Designing a nanobody against Required for excision 1-B domain-containing protein

The target is Required for excision 1-B domain-containing protein, from Euteleostomi, or possibly one domain of it.

Target sequence: MTGEAVRELLQRLRALQSERVETYRLFEEGHRAYLSSAPRYDFPRYRQLVHEVTVAFSGISREVLDIAGRLRDELGRPDLAQHLARLQEREQEKLQLTAQLQLARQQAQEQPEVDTHQQEVQELKHK

Starting nanobody, numbered sequentially along its chain: EVQLVESGGGLVQAGGSLRLSCVASGIKFIPLEMAWYRQPPGNERDWVATIVLGGTDYADSVKGRFTVSRDNAKNTLYLQMNSLEPEDTATYYCWDEQRKIWGQGTLVTVSS

Modelled complex:
């Protein structure tokens, strides 16, 4: 019974992580489309995309934290809850680096004569 | 643990300018989407401006007068307010869409 409940929560976690992967794909595709709309830059479409992506990431994070709480408080698995907390920290860092990279790429495209923007893109790629 | 702290509000005469700051304490992260809202005395909180990675958008009432920007090195969001009018009097709040948190607000009073 308890082992089955843990397994079901971990299956839900796996599904949530798949949703993250898809959300990152949409984020990258939308940013690429935005950069391709230069020089006019389709701001309204990109703004809506970033909002939807932000809401999706927020919802996924909330569900993961709920799973961690249930593992800790209901199922006696604080060890698994701790692993999920570490996962959330890593996912938060990944999202921030992704955002930094997108911004740096936009700056490099908008100001191609400023070499430091391209250098920043290369530095962020290696993080 | 992450908190947003607004500052820069105060009393200014109509036609004047103020620059508001919103500092995210304790971390150095680029927010995907942040916004400024304002709550005039006795009224509801109104949207003012939004900044996303690729740009900015503004309420019609502030277009051309207000500019939102960010300094990633300082993890700070700014709202430059020019040509202030008495109708701009409000408590101004920043909002982090990713984390679903509000700042505490900073009061701006524009006198005629």
């Amino acid at each position: 019974m308890t082992g089955e409940a843990v397994r079901e929560l971990l299956q839900r976690l796996r599904a949530l992580q798949s949703e993250r992967v898809e959300t990152y794909r949409l984020f990258e595709e939308g940013h690429r489309a935005y950069l391709s709309s230069a020089p006019r830059y389709d701001f309204p479409r990109y703004r809506q995309l970033v909002h939807e992506v932000t809401v999706a990431f927020s919802g996924i994070s909330r569900e993961v934290l709920d799973i961690a709480g249930r593992l800790r408080d209901e199922l006696g698995r604080p060890d698994l809850a701790q692993h999920l907390a570490r996962l959330q920290e890593r996912e938060q860092e990944k999202l921030q680096l992704t955002a930094q990279l997108q911004l740096a790429r936009q700056q490099a495209q908008e100001q191609p004569e400023v070499d430091t923007h391209q250098q920043e893109v290369q530095e962020l790629k290696h993080k | 643990e992450v908190q947003l702290v607004e500052s820069g509000g105060g009393l200014v005469q109509a036609g004047g300018s103020l620059r508001l700051s919103c500092v995210a304490s304790g971390i150095k992260f680029i927010p995907l989407e942040m916004a400024w809202y304002r709550q005039p005395p006795g009224n509801e909180r109104d949207w003012v401006a939004t900044i996303v990675l690729g740009g900015t958008d503004y309420a019609d009432s502030v277009k051309g007068r207000f500019t939102v920007s960010r300094d990633n090195a300082k993890n700070t969001l700014y709202l430059q307010m020019n040509s202030l009018e008495p109708e701009d009097t409000a408590t101004y709040y920043c909002w982090d869409e990713q984390r679903k948190i509000w700042g505490q607000g900073t009061l701006v009073t524009v006198s005629s």

All structures and outcomes here are computed predictions, not experimental measurements.

Q: In the binder's CDR2 loop, L53 rests against target F27, Y46, A99 and Q102, while G54 grazes target Q106. How does L53->F + G54->R fare?

A: It scores far below the start, which remains the working design. No reliable pose emerges. Both swaps add bulk, so crowding against the target's helices is a plausible cause.

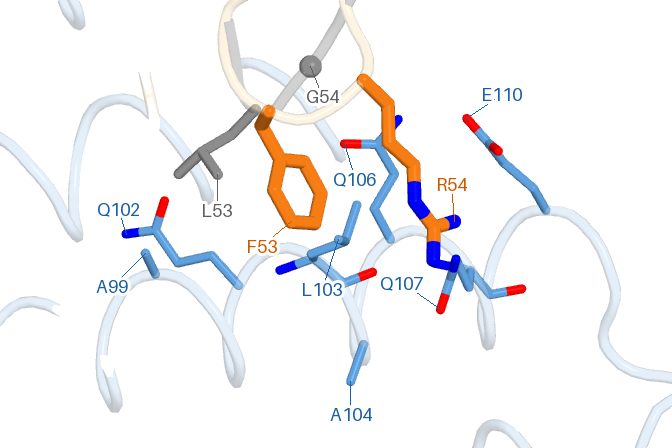
L53->F + G54->R laid onto the earlier pose near target A99, Q102, L103 and Q106, with old side chains gray, new ones orange and target residues blue. Here and below, any dashes link polar atoms that lie close in one sampled model; the text counts only contacts that most of the models share.

Q: Binder E33 hydrogen-bonds to target H51, and binder G54 lies by target Q106. What does E33->R + G54->L do?

A: Predicted binding is greatly reduced, and the binder cannot be placed with confidence. Either the charge reversal in CDR1 or the loss of glycine could be responsible.

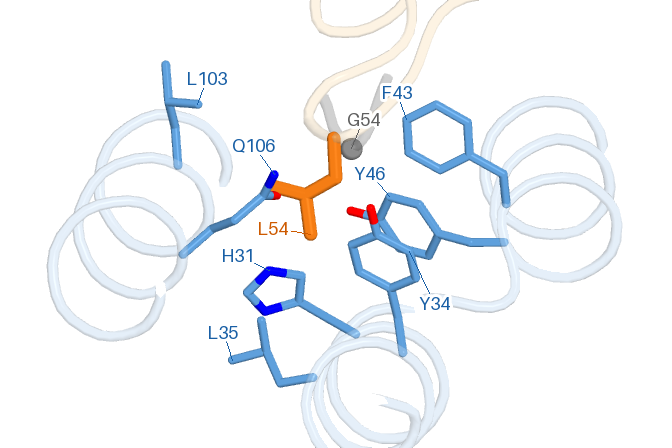
G54->L laid onto the earlier pose, with target Y34, Y46, L103 and Q106.

Q: Binder F29 contacts target Q96, V52 sits against target R47 and V50, and K100 brushes target V55 and S58. Where does F29->N + V52->I + K100->A rank?

A: Far lower than the working design, with no dependable structure. Isoleucine may be too large for the valine's site, but this candidate cannot separate the three swaps.

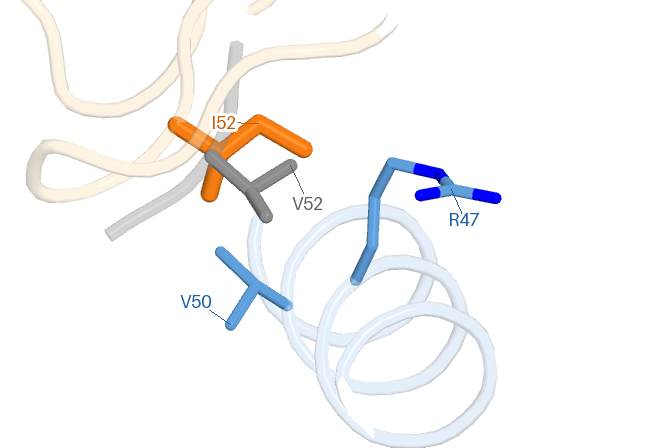
V52->I beside target R47 and V50.

Q: E33->H + G55->F replaces the binder's hydrogen-bond partner for target H51 and a glycine that just reaches target F43. What happens?

A: Predicted affinity falls sharply, and the pose is uncertain. Histidine may be a poor substitute for the acid, or the phenyl ring may find no room among the target's aromatic side chains.

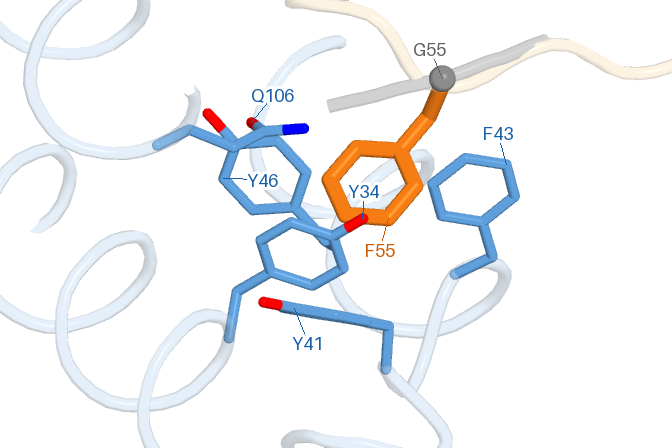
G55->F laid onto the earlier pose, with target Y34, Y41, F43 and Y46.

Q: Binder T50 hydrogen-bonds to target R47, and binder G54 skims target Q106. How does T50->N + G54->L compare?

A: The candidate ranks much lower and gives no credible complex. Leucine at 54 is a recurring suspect, though asparagine may also fit poorly against R47.

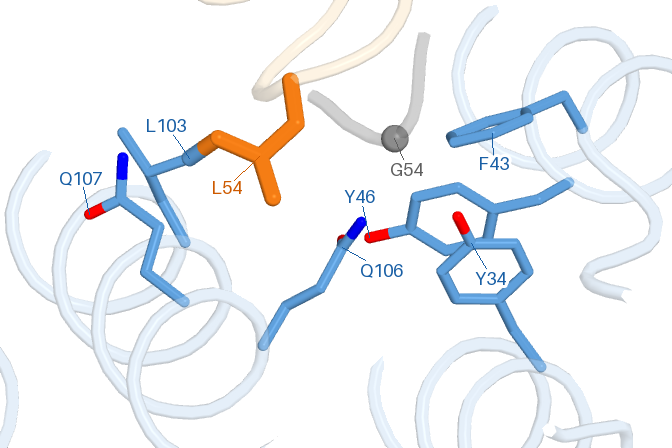
G54->L with target Y34, L103, Q106 and Q107.

Q: Binder F29 leans on target Q96, G55 grazes target F43, and Q98 in CDR3 meets target T54 and makes a backbone hydrogen bond with target S58. What comes of F29->N + G55->A + Q98->D?

A: It scores above the start and becomes the working design. The pose shifts, and A55 nestles against target Y34, F43 and Y46. N29 only brushes target Q92 and Q96, and D98 has no lasting contact. Binder L32 trades target F27 and L95 for V50, E33 meets target R47, T50 gains target F43, and E97 eases off target H51. The alanine methyl probably fills a small hollow among the aromatic rings, though its share of the gain is not isolated.

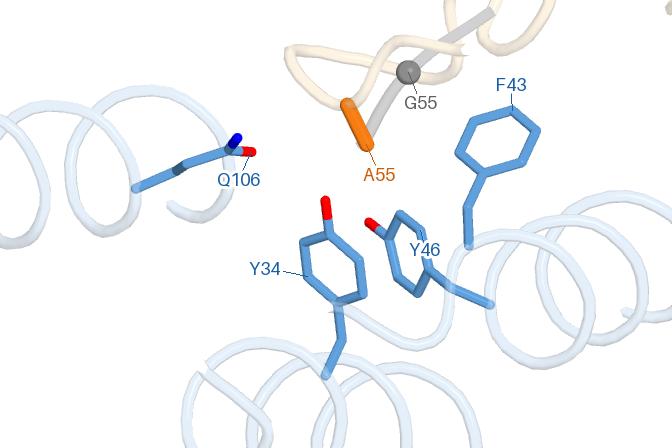
G55->A with target Y34, F43, Y46 and Q106.

Q: Binder G54 now makes a backbone hydrogen bond to target Q106, and binder D57 lies against target F43. What is the effect of G54->I + D57->G?

A: Predicted binding drops steeply, leaving no trustworthy pose. A branched residue may distort the backbone that reaches Q106, while glycine at 57 would give up side-chain contact with F43.

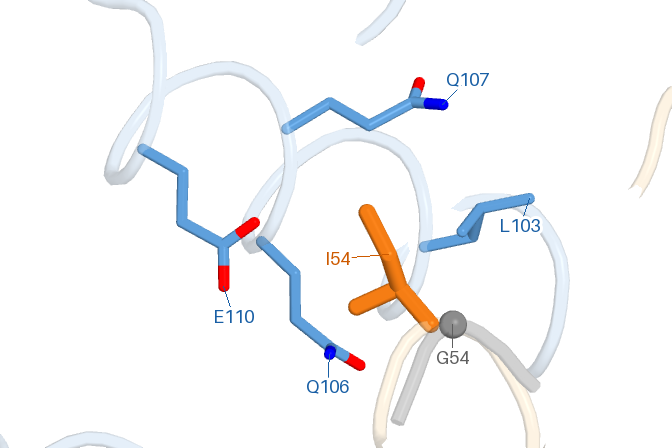
G54->I with target L103, Q106, Q107 and E110.

Q: Binder A55 sits among target Y34, F43 and Y46, whereas binder K100 has no stable partner. How does A55->G + K100->A score?

A: Below the working design. G55 makes only glancing contact with the aromatic cluster. Among other rearrangements, binder I51 gains target L103, but L53 loses target Q102 and G54 loses its bond to target Q106. Since the lysine has no contact to give up, the missing methyl is the likelier cause.

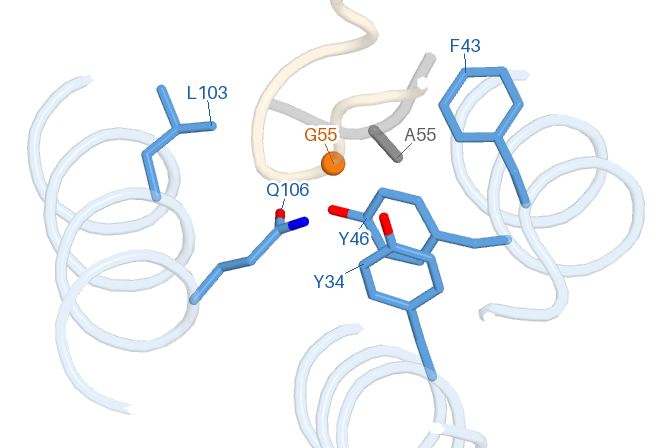
A55->G with target Y34, F43, Y46, L103 and Q106.

Q: Binder N29 lightly touches target Q92 and Q96, E33 forms a salt bridge with target R47, and D57 contacts target F43. What does N29->K + E33->W + D57->W yield?

A: A large fall in predicted affinity, with no convincing placement. Tryptophan cannot keep the salt bridge, and two bulky rings may overfill the surface around F43 and R47.

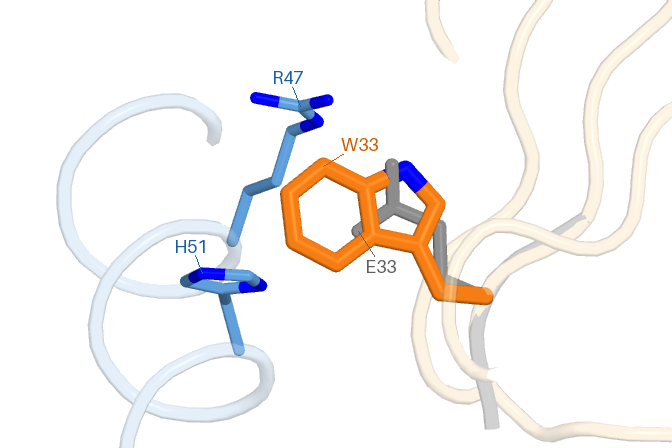
E33->W laid onto the earlier pose, beside target R47 and H51.

Q: Binder L53 presses on target F27, A99 and Q102, next to the backbone bond from G54 to target Q106. Where does L53->V + G54->L land?

A: It ranks far lower, and its binding mode is unresolved. Valine may be too short to span the leucine's site, and replacing G54 is again a possible cause.

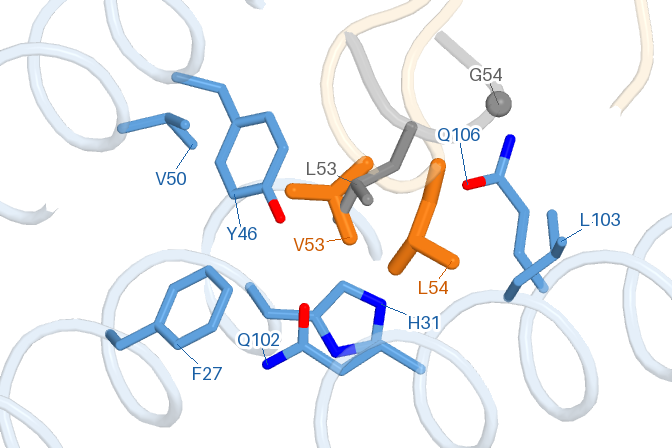
L53->V + G54->L with target F27, Y46, Q102 and Q106.

Q: Binder A55 contacts target Y34, F43 and Y46, while E97 only skirts target R47 and H51. What follows from A55->N + E97->W?

A: Predicted binding is reduced. N55 hydrogen-bonds to target Y34 and Q106 and still touches F43, W97 lies on target H51, and binder L32 regains target F27. However, position 55 no longer packs against target Y46, binder T50 loses target F43, and G54 loses its bond to Q106. The new polar bonds may not repay the disturbed fit of CDR2, although the tryptophan could also carry a cost.

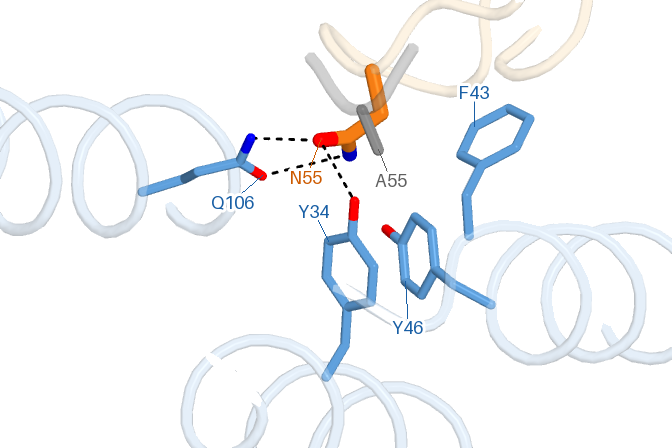
A55->N with target Y34, F43, Y46 and Q106.

Q: Binder L32 touches target V50, D57 touches target F43, and D98 has no regular partner. What does L32->H + D57->I + D98->T do?

A: It scores far below the working design, without a reliable pose. Polar histidine may suit the nonpolar V50 patch poorly, and the loss of D57 may contribute.

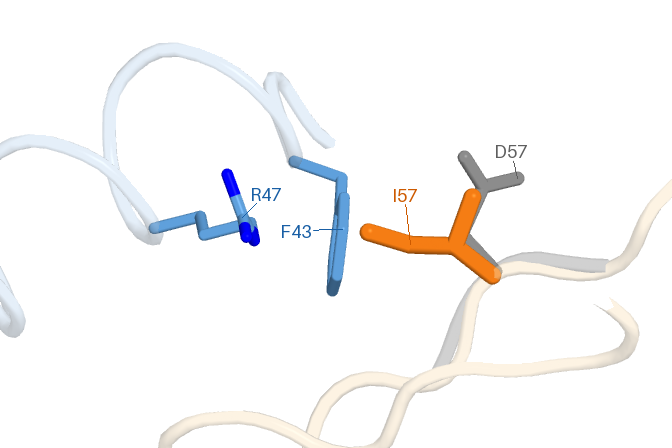
D57->I laid onto the earlier pose, beside target F43 and R47.

Q: In CDR3, binder E97 is at the fringe of target R47 and H51, and binder K100 holds no steady contact. How does E97->Q + K100->A rank?

A: About level with the working design, so neither swap is carried forward here. Q97 settles against target H51 with no evident benefit, and A100 stays unengaged. Unless the swaps cancel each other, neither charge seems to matter much.

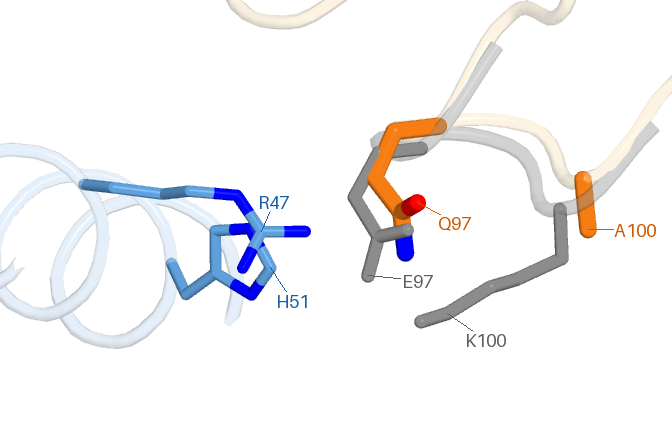
E97->Q + K100->A with target R47 and H51.

Q: Binder T50 abuts target F43, and the G54 backbone bonds to target Q106. How does T50->F + G54->L fare?

A: Predicted affinity falls a long way, and no clear pose is found. Phenylalanine may crowd F43. Every candidate replacing G54 does this badly, which suggests a need for glycine's size or flexibility, though it is never swapped alone.

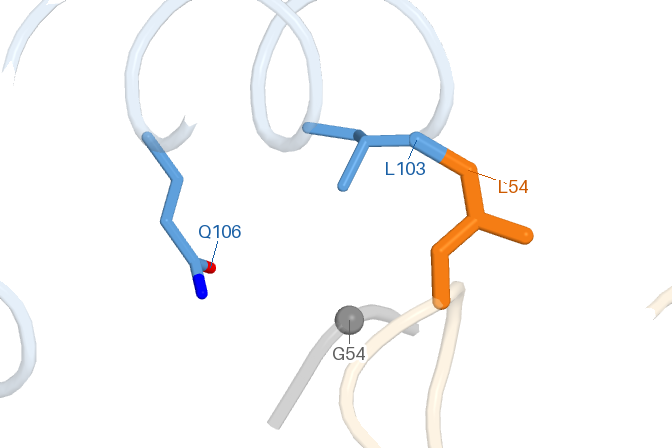
G54->L beside target L103 and Q106.

Q: Binder T56 just reaches target F43, and binder K100 is unengaged. What results from T56->Y + K100->A?

A: It ranks higher and becomes the working design. Y56 makes backbone hydrogen bonds with target Y34 and Q106, lies along Q106, Q107 and E110, and hydrogen-bonds to E110. A100 has no steady partner. Nearby contacts reshuffle, with binder I51 gaining target L103, V52 losing target R47 and G54 losing its Q106 bond. The wider reach along the target may help, but that does not show tyrosine is needed.

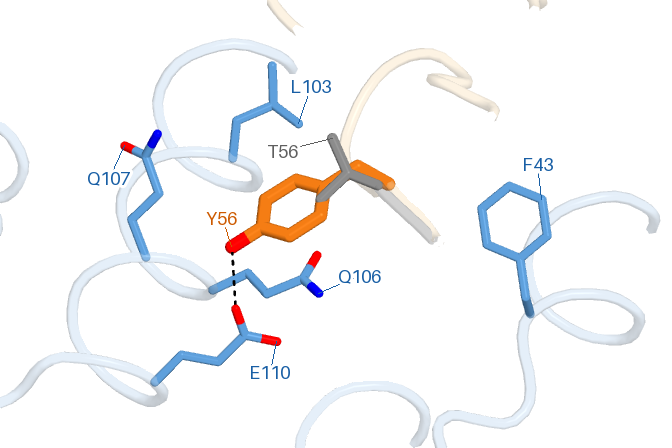
T56->Y with the old binder laid onto the new pose, near target Q106, Q107 and E110.

Q: Binder A55 occupies the target's aromatic cluster, and Y56 engages target Y34, Q106, Q107 and E110. Where does A55->M + Y56->T rank?

A: Much lower, with no dependable complex. Methionine is probably too long for a hollow that suits alanine, although the tyrosine is removed at the same time.

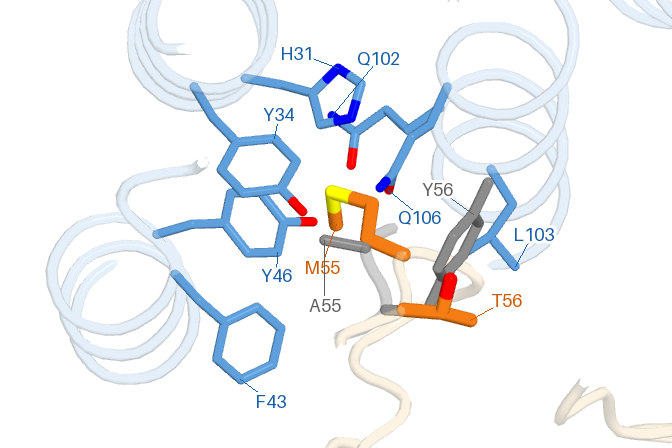
A55->M + Y56->T laid onto the earlier pose, with target Y34, F43, Y46 and Q106.

Q: Binder P31 in CDR1 has no stable target contact, while Y56 engages target Y34, Q106, Q107 and E110. What does P31->A + Y56->T do?

A: Predicted binding is improved, and both swaps enter the working design. A31 has no steady contact either, and T56 only grazes target F43. Binder N29, L32 and V52 gain target Q96, F27 and R47 respectively, while binder L32, I51 and L53 lose target T54, L103 and F27. These contacts do not clearly explain the gain. Removing proline may let CDR1 settle differently.

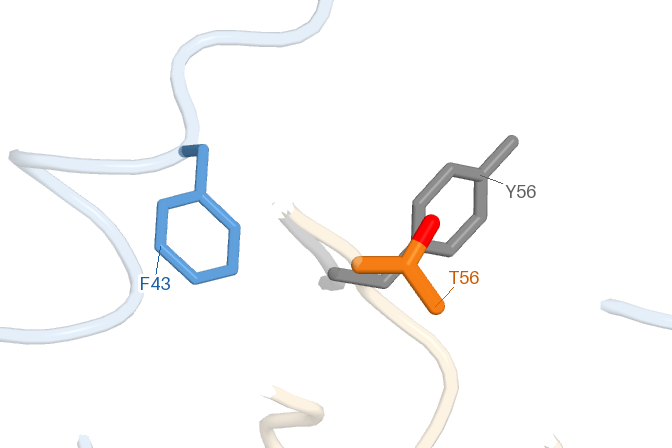
Y56->T with the old binder laid onto the new pose, beside target F43.

This candidate is the best overall. It carries F29->N + P31->A + G55->A + Q98->D + K100->A and ranks far above the start, with a moderately confident predicted interface.

Final sequence: EVQLVESGGGLVQAGGSLRLSCVASGIKNIALEMAWYRQPPGNERDWVATIVLGATDYADSVKGRFTVSRDNAKNTLYLQMNSLEPEDTATYYCWDEDRAIWGQGTLVTVSS

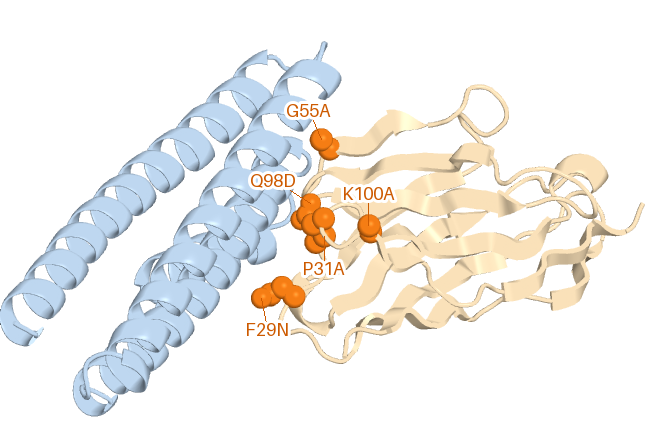
The whole final complex, with the target pale blue, the binder pale orange and side chains that differ from the start as orange spheres.

For this target, the predictions favor an interface carried by CDR2. They prefer alanine at binder position 55, against target Y34, F43 and Y46, and glycine at 54, whose backbone bonds to target Q106. Medium-sized nonpolar residues lie alongside, with V52 against target F43, Y46, R47 and V50, and L53 against target A99, Q102 and L103. Binder T50 and D57 also contact target F43. In CDR1, the favored design has nonpolar L32 on target F27 and V50, acidic E33 paired with target R47, and N29 hydrogen-bonded to target Q96. CDR3 appears to matter less, with D98 resting on target T54.

The predictions disfavor candidates that replace G54, put anything larger than alanine at 55, or give up the acids at 33 and 57, though all these lessons come from combined swaps. They favor a compact, closely fitting CDR2 over extra bulk at its center.